# Changing a minibinder against the Suppressor of fused domain protein

The target is the Suppressor of fused domain protein from the Terrabacteria group.

Target sequence: MSYEEFVEKAEKDEEWAPGWEAIDEVFDHLYPNQQPKHFATNMTARAMFGGNEYLDGYSIYTSANGYQHIVTYGMTNLYFEKDKYGQEWNRWGYEMTMKLPVEDVQDCMWALDVLSNMARYTYTTNRFFEPYQLIGNKGQPIKLHTDTAITALLTIADTEAHGVDTVYGRTDFIQLVGITQPEYEMLSNNVPRIKEFVEKLRKKYPNLETDLNRTESIVF

Starting binder: MSRFRQARREELEILEEAREVLRRAYEENGGYLRFEGDRPVLSPELEEEYERLEEKYEEWFARYFRR

Structure prediction before any mutation:
């Protein structure tokens, strides 16, 4: 789409959200004829921190493979922004995802808070994520007030949601994957082996679902 | 774009009202806010006002996004 076509379309359609629609296109292809559940960012969090530079929301799609697939909206430019046309990357260059092997969408709500915290980290520090990075939580569970053995996160390219080119630039999808504290410590001491770890984890969780009930660690 | 500018203006108005409720709670408590999880603990009058703002925020989101 040329710059002139971009401006012309925005003038004709006040509800056109090209970045938002690009995310939806990817997930509608993965989950055809499904209406996802949509959630806004928590009002209290936005009120306390001020500004409008937080995630706009989340969608949760249900996979026939037995997991909920969560995607964020707001790490990338979503709406008409003339000055953002034609960049290499759409703002931070990605939205975040997680996959949770749960039947009830209500059991995903804690993960929206995790994603919100990850977005705020980037917005406040200007540090963004790339695949095969580790994010610790000081040995504390990633779901508050539980005793899950999952205490850290690993980033990867989403196993199913491939990147898409937008009028603003490329939008990728970075999946957050829960790992145990022994795994986090092992991998922190041997970063080159993260890809080998991911291959081993995929044997049990082919789409790298975060299972809060997992207690056994993959160690080398 | 005017629709999204309107949406942002309405959002900011709701957030400002929420901040005012939190400021009043801070004053009522003598200089602090108490939370249960991620939810502020408010006096009954402030709690009723905050609940209306949360409903308003959800309605705002539904009105402007994913109809």
């Amino acid at each position: 789409m040329s710059y002139e076509e971009f401006v012309e379309k925005a003038e004709k359609d006040e509800e056109w959200a090209p970045g938002w629609e690009a995310i939806d296109e990817v997930f509608d292809h993965l989950y055809p004829n499904q209406q996802p559940k949509h959630f806004a960012t928590n009002m209290t969090a936005r009120a306390m921190f001020g500004g409008n530079e937080y995630l706009d929301g989340y969608s949760i799609y249900t996979s026939a493979n037995g997991y909920q697939h969560i995607v964020t909206y707001g790490m990338t430019n979503l709406y008409f922004e003339k000055d953002k046309y034609g960049q290499e990357w759409n703002r931070w260059g990605y939205e975040m995802t997680m996959k949770l092997p749960v039947e009830d969408v209500q059991d995903c709500m804690w993960a929206l808070d995790v994603l919100s915290n990850m977005a705020r980290y980037t917005y406040t520090t200007n540090r963004f994520f790339e695949p095969y990075q580790l994010i610790g939580n000081k040995g504390q569970p990633i779901k508050l007030h539980t005793d899950t053995a999952i205490t850290a996160l690993l980033t990867i390219a989403d196993t199913e949601a491939h990147g898409v080119d937008t009028v603003y630039g490329r939008t990728d999808f970075i999946q957050l994957v829960g790992i145990t504290q022994p795994e986090y410590e092992m991998l922190s001491n041997n970063v080159p082996r993260i890809k080998e770890f991911v291959e081993k984890l995929r044997k049990k969780y082919p789409n790298l679902e975060t299972d809060l009930n997992r207690t056994e660690s993959i160690v080398f | 774009m005017s629709r999204f500018r309107q949406a942002r203006r309405e959002e900011l108005e709701i957030l400002e009202e929420a901040r005012e409720v939190l400021r009043r709670a801070y004053e009522e408590n003598g200089g602090y806010l108490r939370f249960e999880g991620d939810r502020p603990v408010l006096s009954p009058e402030l709690e009723e006002e905050y609940e209306r703002l949360e409903e308003k925020y959800e309605e705002w989101f539904a009105r402007y996004f994913r109809r």

All structures here are computed models, and every binding outcome is a prediction drawn from them, not a measurement.

## Trial 1: M1R

With M1R, predicted affinity falls below that of the starting binder, which remains the baseline. The binder's N-terminal Met1 has no lasting contact with the target, yet the arginine variant cannot be placed reliably. The contacts do not explain this result.

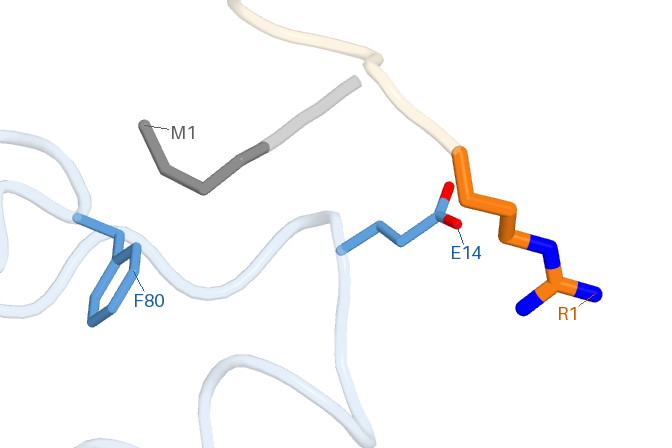
M1R overlaid on the baseline pose, with the old side chain gray, the new one orange, and target Glu14 and Phe80 blue. In every panel, a dashed line is a polar contact in that particular model; a bond that most other predictions lack is treated as absent in the text.

## Trial 2: L15V+L22R+L53R+F61L

The modelled interaction gets weaker with L15V+L22R+L53R+F61L. In the binder's first helix, Leu15 rests on target Arg46 and Ala47, and Leu22 grazes target Met48. In its second, Leu53 meets target Met43, and Phe61 covers target His38, Phe39 and Ala40. The variant has no dependable pose. Shrinking or charging these nonpolar side chains may spoil their packing, though their effects cannot be separated.

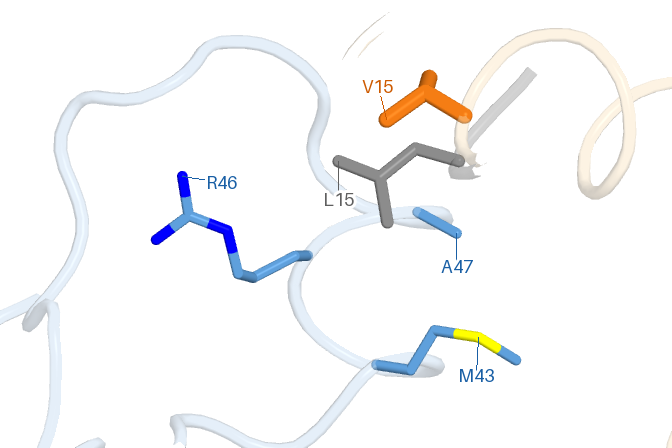
L15V overlaid on the baseline pose, beside target Met43, Arg46 and Ala47.

## Trial 3: M1R+E11F+R23L+Y57F

M1R+E11F+R23L+Y57F is expected to give a weaker binder, and its placement is uncertain. Phenylalanine cannot keep the salt bridge between binder Glu11 and target Arg46. Binder Tyr57, which lies against target Met43, loses its hydroxyl, while binder Met1 and Arg23 have no stable partners to lose. The missing salt bridge is a plausible cost, but M1R is already unfavorable alone.

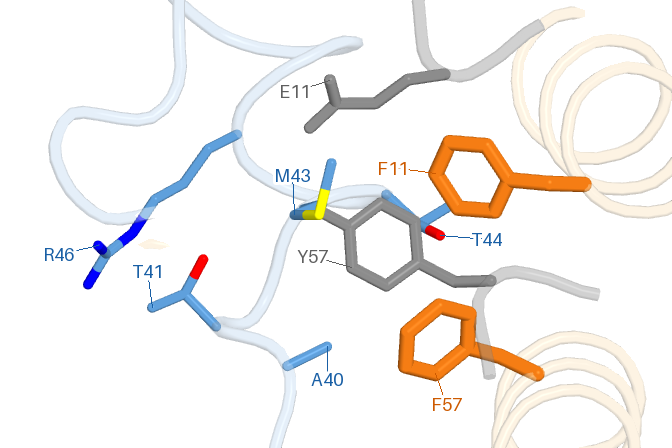
Y57F and E11F with target Ala40, Thr41, Met43, Thr44 and Arg46.

## Trial 4: E11Q+P40K+Y50H+F61K

Predicted affinity falls with E11Q+P40K+Y50H+F61K, and no clear binding mode emerges. Binder Glu11 loses the charge that pairs with target Arg46, and Phe61 trades its ring for a charged chain. Also replaced are binder Tyr50, which leans on target Met43 and hydrogen-bonds to Thr44, and binder Pro40, a loop residue brushing that threonine. Any of these could contribute.

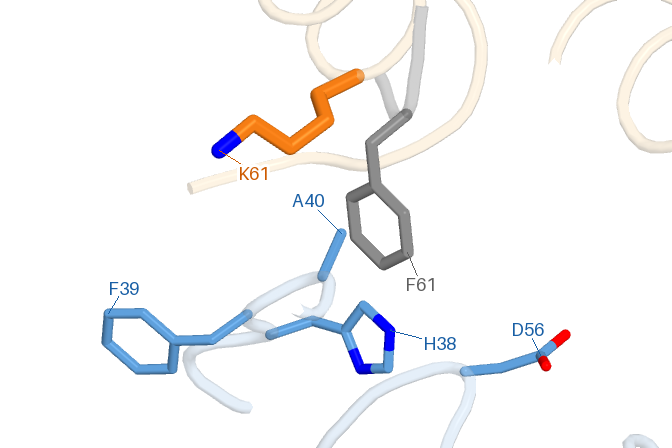
F61K beside target His38, Phe39, Ala40 and Asp56.

## Trial 5: E54P

E54P makes the modelled interaction weaker. Binder Glu54 sits against target Met43, whereas the variant has no trustworthy placement. Proline lacks the backbone NH needed for helical hydrogen bonding, so it may distort the second helix and displace neighboring contacts.

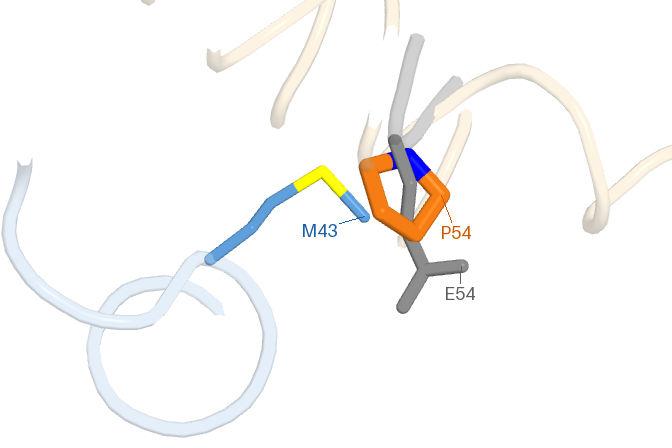
E54P overlaid on the baseline pose, next to target Met43.

## Trial 6: F61L

On its own, F61L lowers predicted affinity. Binder Phe61 lies across the target strand carrying His38, Phe39 and Ala40, and with leucine the pose becomes uncertain. Since leucine is also hydrophobic, this patch probably needs the reach or flat face of the ring.

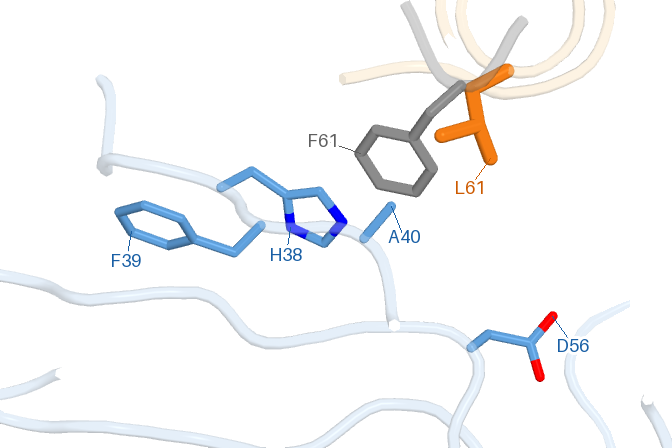
F61L with target His38, Phe39, Ala40 and Asp56.

## Trial 7: F4K+E11Q+A18W+P40R

A weaker binder is expected from F4K+E11Q+A18W+P40R, whose position on the target is unresolved. The binder gives up the Phe4 ring on target Tyr79, the Glu11 charge facing target Arg46, and Pro40 near target Thr44. Its small Ala18 fits against target Met43, where tryptophan may be too bulky. No single cause can be picked out.

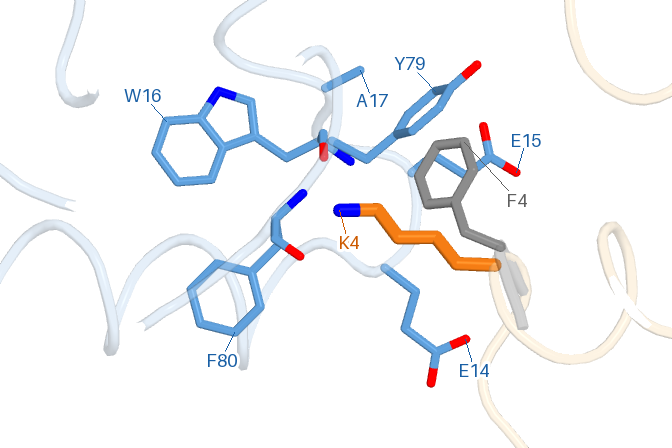
F4K overlaid on the baseline pose, near target Glu14 to Ala17, Tyr79 and Phe80.

## Trial 8: M1A+R3H+F4K+I14R

With M1A+R3H+F4K+I14R, the modelled interaction gets weaker and the pose is unreliable. Histidine, mostly neutral, is unlikely to preserve binder Arg3's salt bridge to target Glu15, and lysine again replaces the ring on target Tyr79. These look the likelier costs, since binder Ile14 only skims target Met43 and binder Met1 has no regular partner.

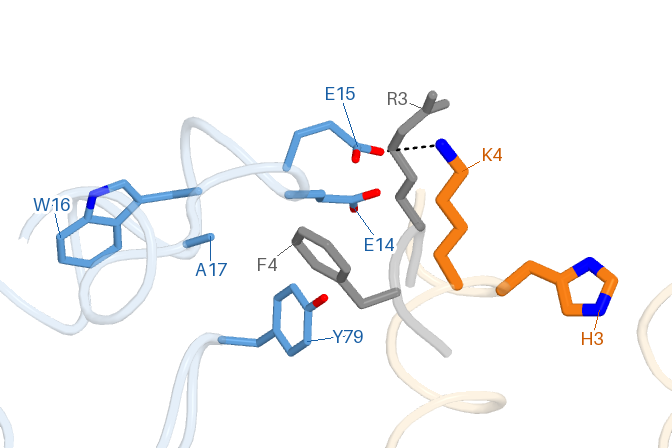
F4K and R3H near target Glu14 to Ala17 and Tyr79.

## Trial 9: R8E

R8E leaves predicted affinity about the same, so the starting binder is still the baseline. Binder Arg8, in the first helix, sits near the similarly charged target Arg46. Glutamate removes that pairing but finds no steady partner. Elsewhere, binder Phe4 reaches target Ala17, and binder Arg67 forms salt bridges with target Asp24 and Asp28. Contacts that look more favorable need not bring a predicted gain.

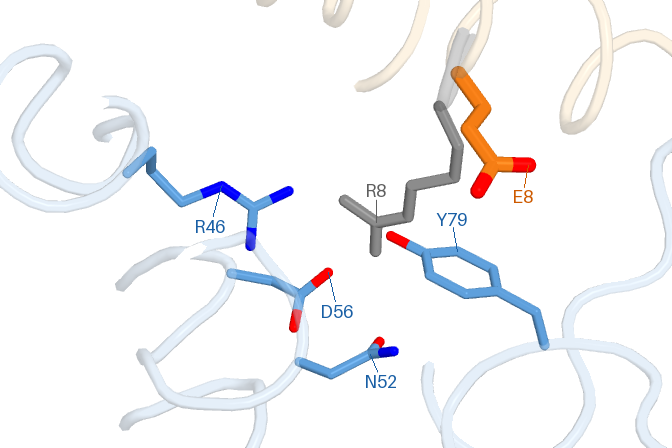
R8E among target Arg46, Asn52, Asp56 and Tyr79.

## Trial 10: F4W+F35M+E36D+D38N

Predicted affinity rises sharply with F4W+F35M+E36D+D38N, and all four changes enter the baseline. Binder Trp4 keeps the contact with target Tyr79, spreads onto Glu15 and Ala17, and hydrogen-bonds to the backbone of target Trp16. Its larger ring carries an NH donor that phenylalanine lacks.

In the binder's central loop, replacing Asp38 removes a negative charge near target Asp113, and the neutral Asn38 hydrogen-bonds to target Asn117 and Arg120. Binder Asp36 hydrogen-bonds to target His145, where Glu36 had no steady contact, and binder Pro40 settles onto target Thr44. Binder Met35 only brushes target Thr44 and Met48, giving up Phe35's firmer contact with Met48. The gain belongs to the set, and some members may not help.

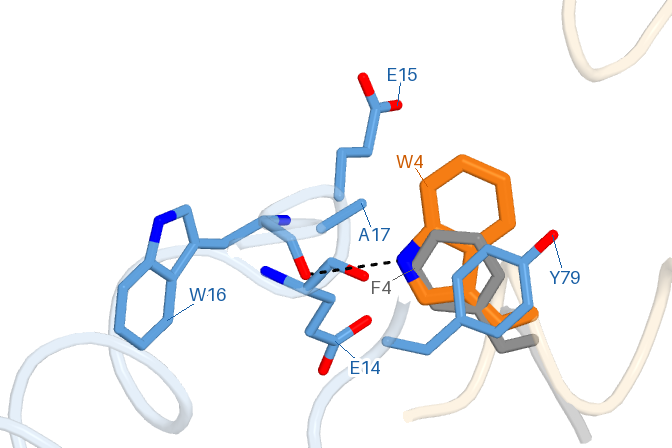
F4W beside target Glu14 to Ala17 and Tyr79.

## Trial 11: R66G

The modelled interaction is essentially unchanged by R66G, which is not kept. In this baseline, Arg66 in the binder's tail only grazes target His38, and glycine makes no lasting contact. So light a touch apparently contributes little.

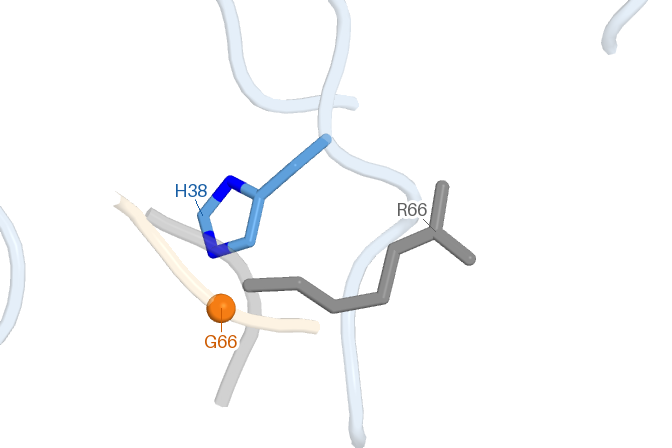
R66G near target His38.

## Trial 12: R3N+W4Y+M35D+R67K

R3N+W4Y+M35D+R67K is expected to be a much weaker binder, with no well-defined pose. Asparagine cannot form binder Arg3's salt bridge to target Glu15, and tyrosine may not reproduce Trp4's bond to the target Trp16 backbone. Binder Asp35 could put a charge near nonpolar target Met48, while binder Lys67 retains the charge that pairs with target Asp24. Several losses may add up here.

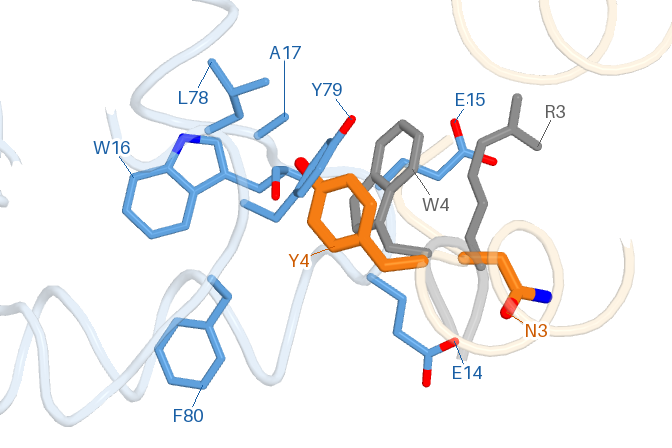
W4Y and R3N overlaid on the baseline pose, near target Glu14 to Ala17 and Leu78 to Phe80.

## Trial 13: L12E

With L12E, the modelled interaction gets stronger, and the change joins the baseline. Neither leucine nor glutamate at this first-helix position steadily touches the target, so contacts offer no explanation. A charged side chain may simply suit a position outside the interface.

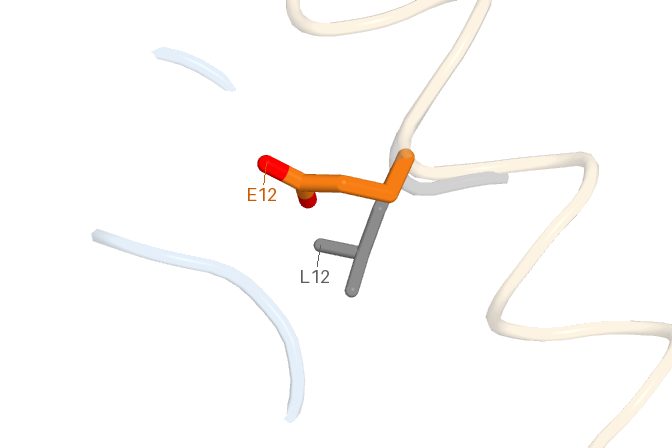
L12E, with no target residue close enough to draw.

## Trial 14: L15F

Predicted affinity falls with L15F. Binder Phe15 retains leucine's contacts with target Arg46 and Ala47 and adds Gly51. Binder Arg8 and Tyr57 also gain contacts, with target Asn52 and the Thr41 backbone respectively. However, binder Phe61 leaves target Gly57, and binder Arg67 loses its packing against target Asp24 and its hydrogen bond to Tyr61. The larger ring may shift the binder at the expense of its C-terminal end.

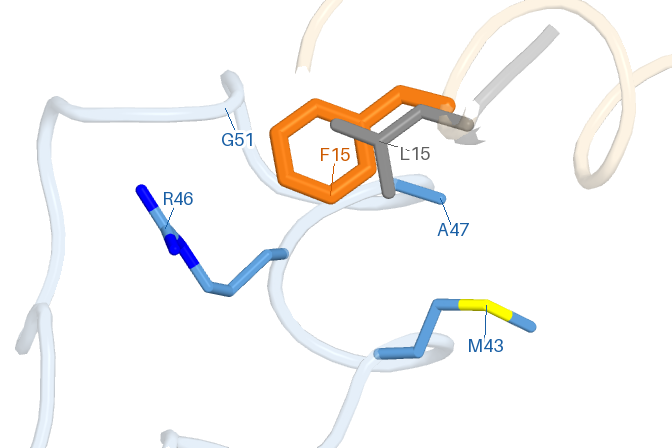
L15F with target Met43, Arg46, Ala47 and Gly51.

## Trial 15: R3A+E11I+L22Y+L53F

The modelled interaction becomes far weaker with R3A+E11I+L22Y+L53F. Binder Arg3 and Glu11 lose their salt bridges to target Glu15 and Arg46. Instead, Ala3 makes a backbone hydrogen bond with target Glu14, and Ile11 skims target Arg46 and Asn52. Binder Arg8 switches its salt bridge from target Asp56 to Glu81.

Binder Tyr22 keeps leucine's contact with target Met48, adds Thr44 and Ala47, and hydrogen-bonds to Thr44, while binder Phe53 stays on target Met43. The lost charge pairs plausibly outweigh the added packing, although no change is isolated.

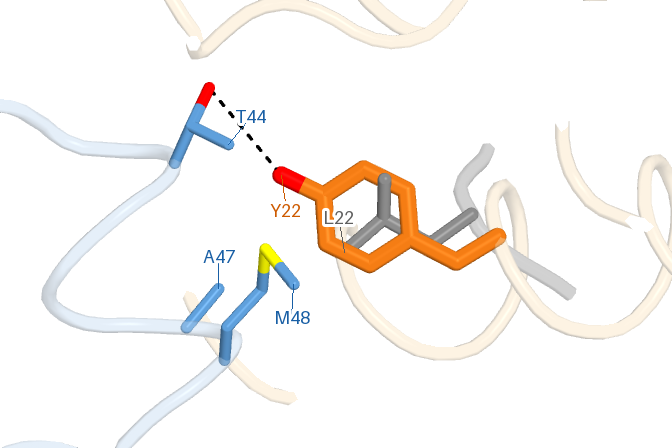
L22Y beside target Thr44, Ala47 and Met48.

## Trial 16: W4F

The reversal W4F is expected to give a weaker binder. Binder Phe4 still contacts target Glu15, Ala17 and Tyr79, but the hydrogen bond to the Trp16 backbone disappears. Binder Arg67 also loses its hold on target Asp24. This single change shows that tryptophan itself contributes to the prediction, probably in part through its ring NH.

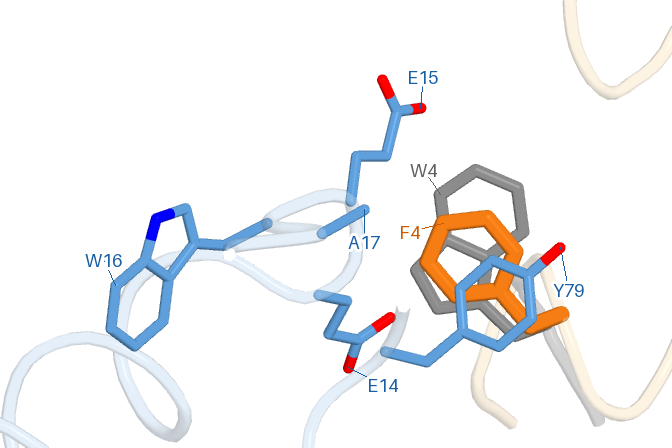
W4F with target Glu14 to Ala17 and Tyr79.

## The final design

The best design is the baseline from trial 13, carrying F4W+L12E+F35M+E36D+D38N. Its modelled interface is confident, and its predicted affinity is far above the starting binder's.

Final binder: MSRWRQARREEEEILEEAREVLRRAYEENGGYLRMDGNRPVLSPELEEEYERLEEKYEEWFARYFRR

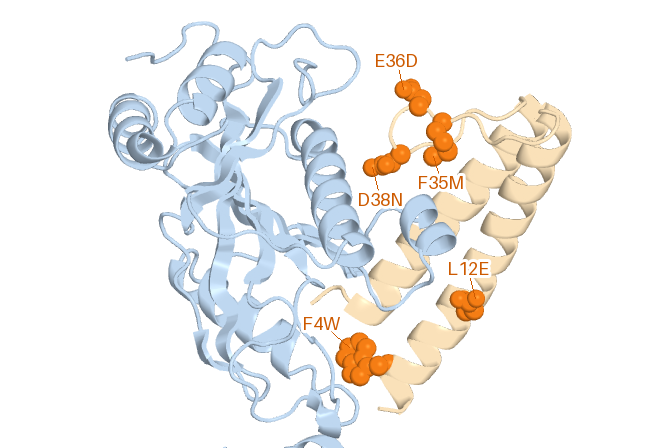
The final complex, with the target pale blue, the binder pale orange, and side chains that differ from the start as orange spheres.

## What this target wants from a binder

The predictions favor aromatic anchors on both helices, each supported by a single change. Tryptophan at binder position 4 covers target Glu15, Ala17 and Tyr79 and bonds to the Trp16 backbone. Phenylalanine at 61 suits the target's His38 to Ala40 strand better than leucine.

Around the target helix from Met43 to Met48, the favored design keeps binder Leu15, Ala18, Leu22, Tyr50, Leu53, Glu54 and Tyr57 in close contact. Evidence from combined changes supports a positive Arg3 facing target Glu15, a negative Glu11 facing target Arg46, and polar loop residues: Asp36 for target His145, and neutral Asn38 for target Asn117 and Arg120. Away from the interface, glutamate is preferred to leucine at binder position 12.

The predictions argue against proline at binder position 54, phenylalanine at 15 and, for unclear reasons, arginine at 1. They also disfavor combinations that remove the salt bridges at 3 and 11 or put charges on nonpolar contact positions.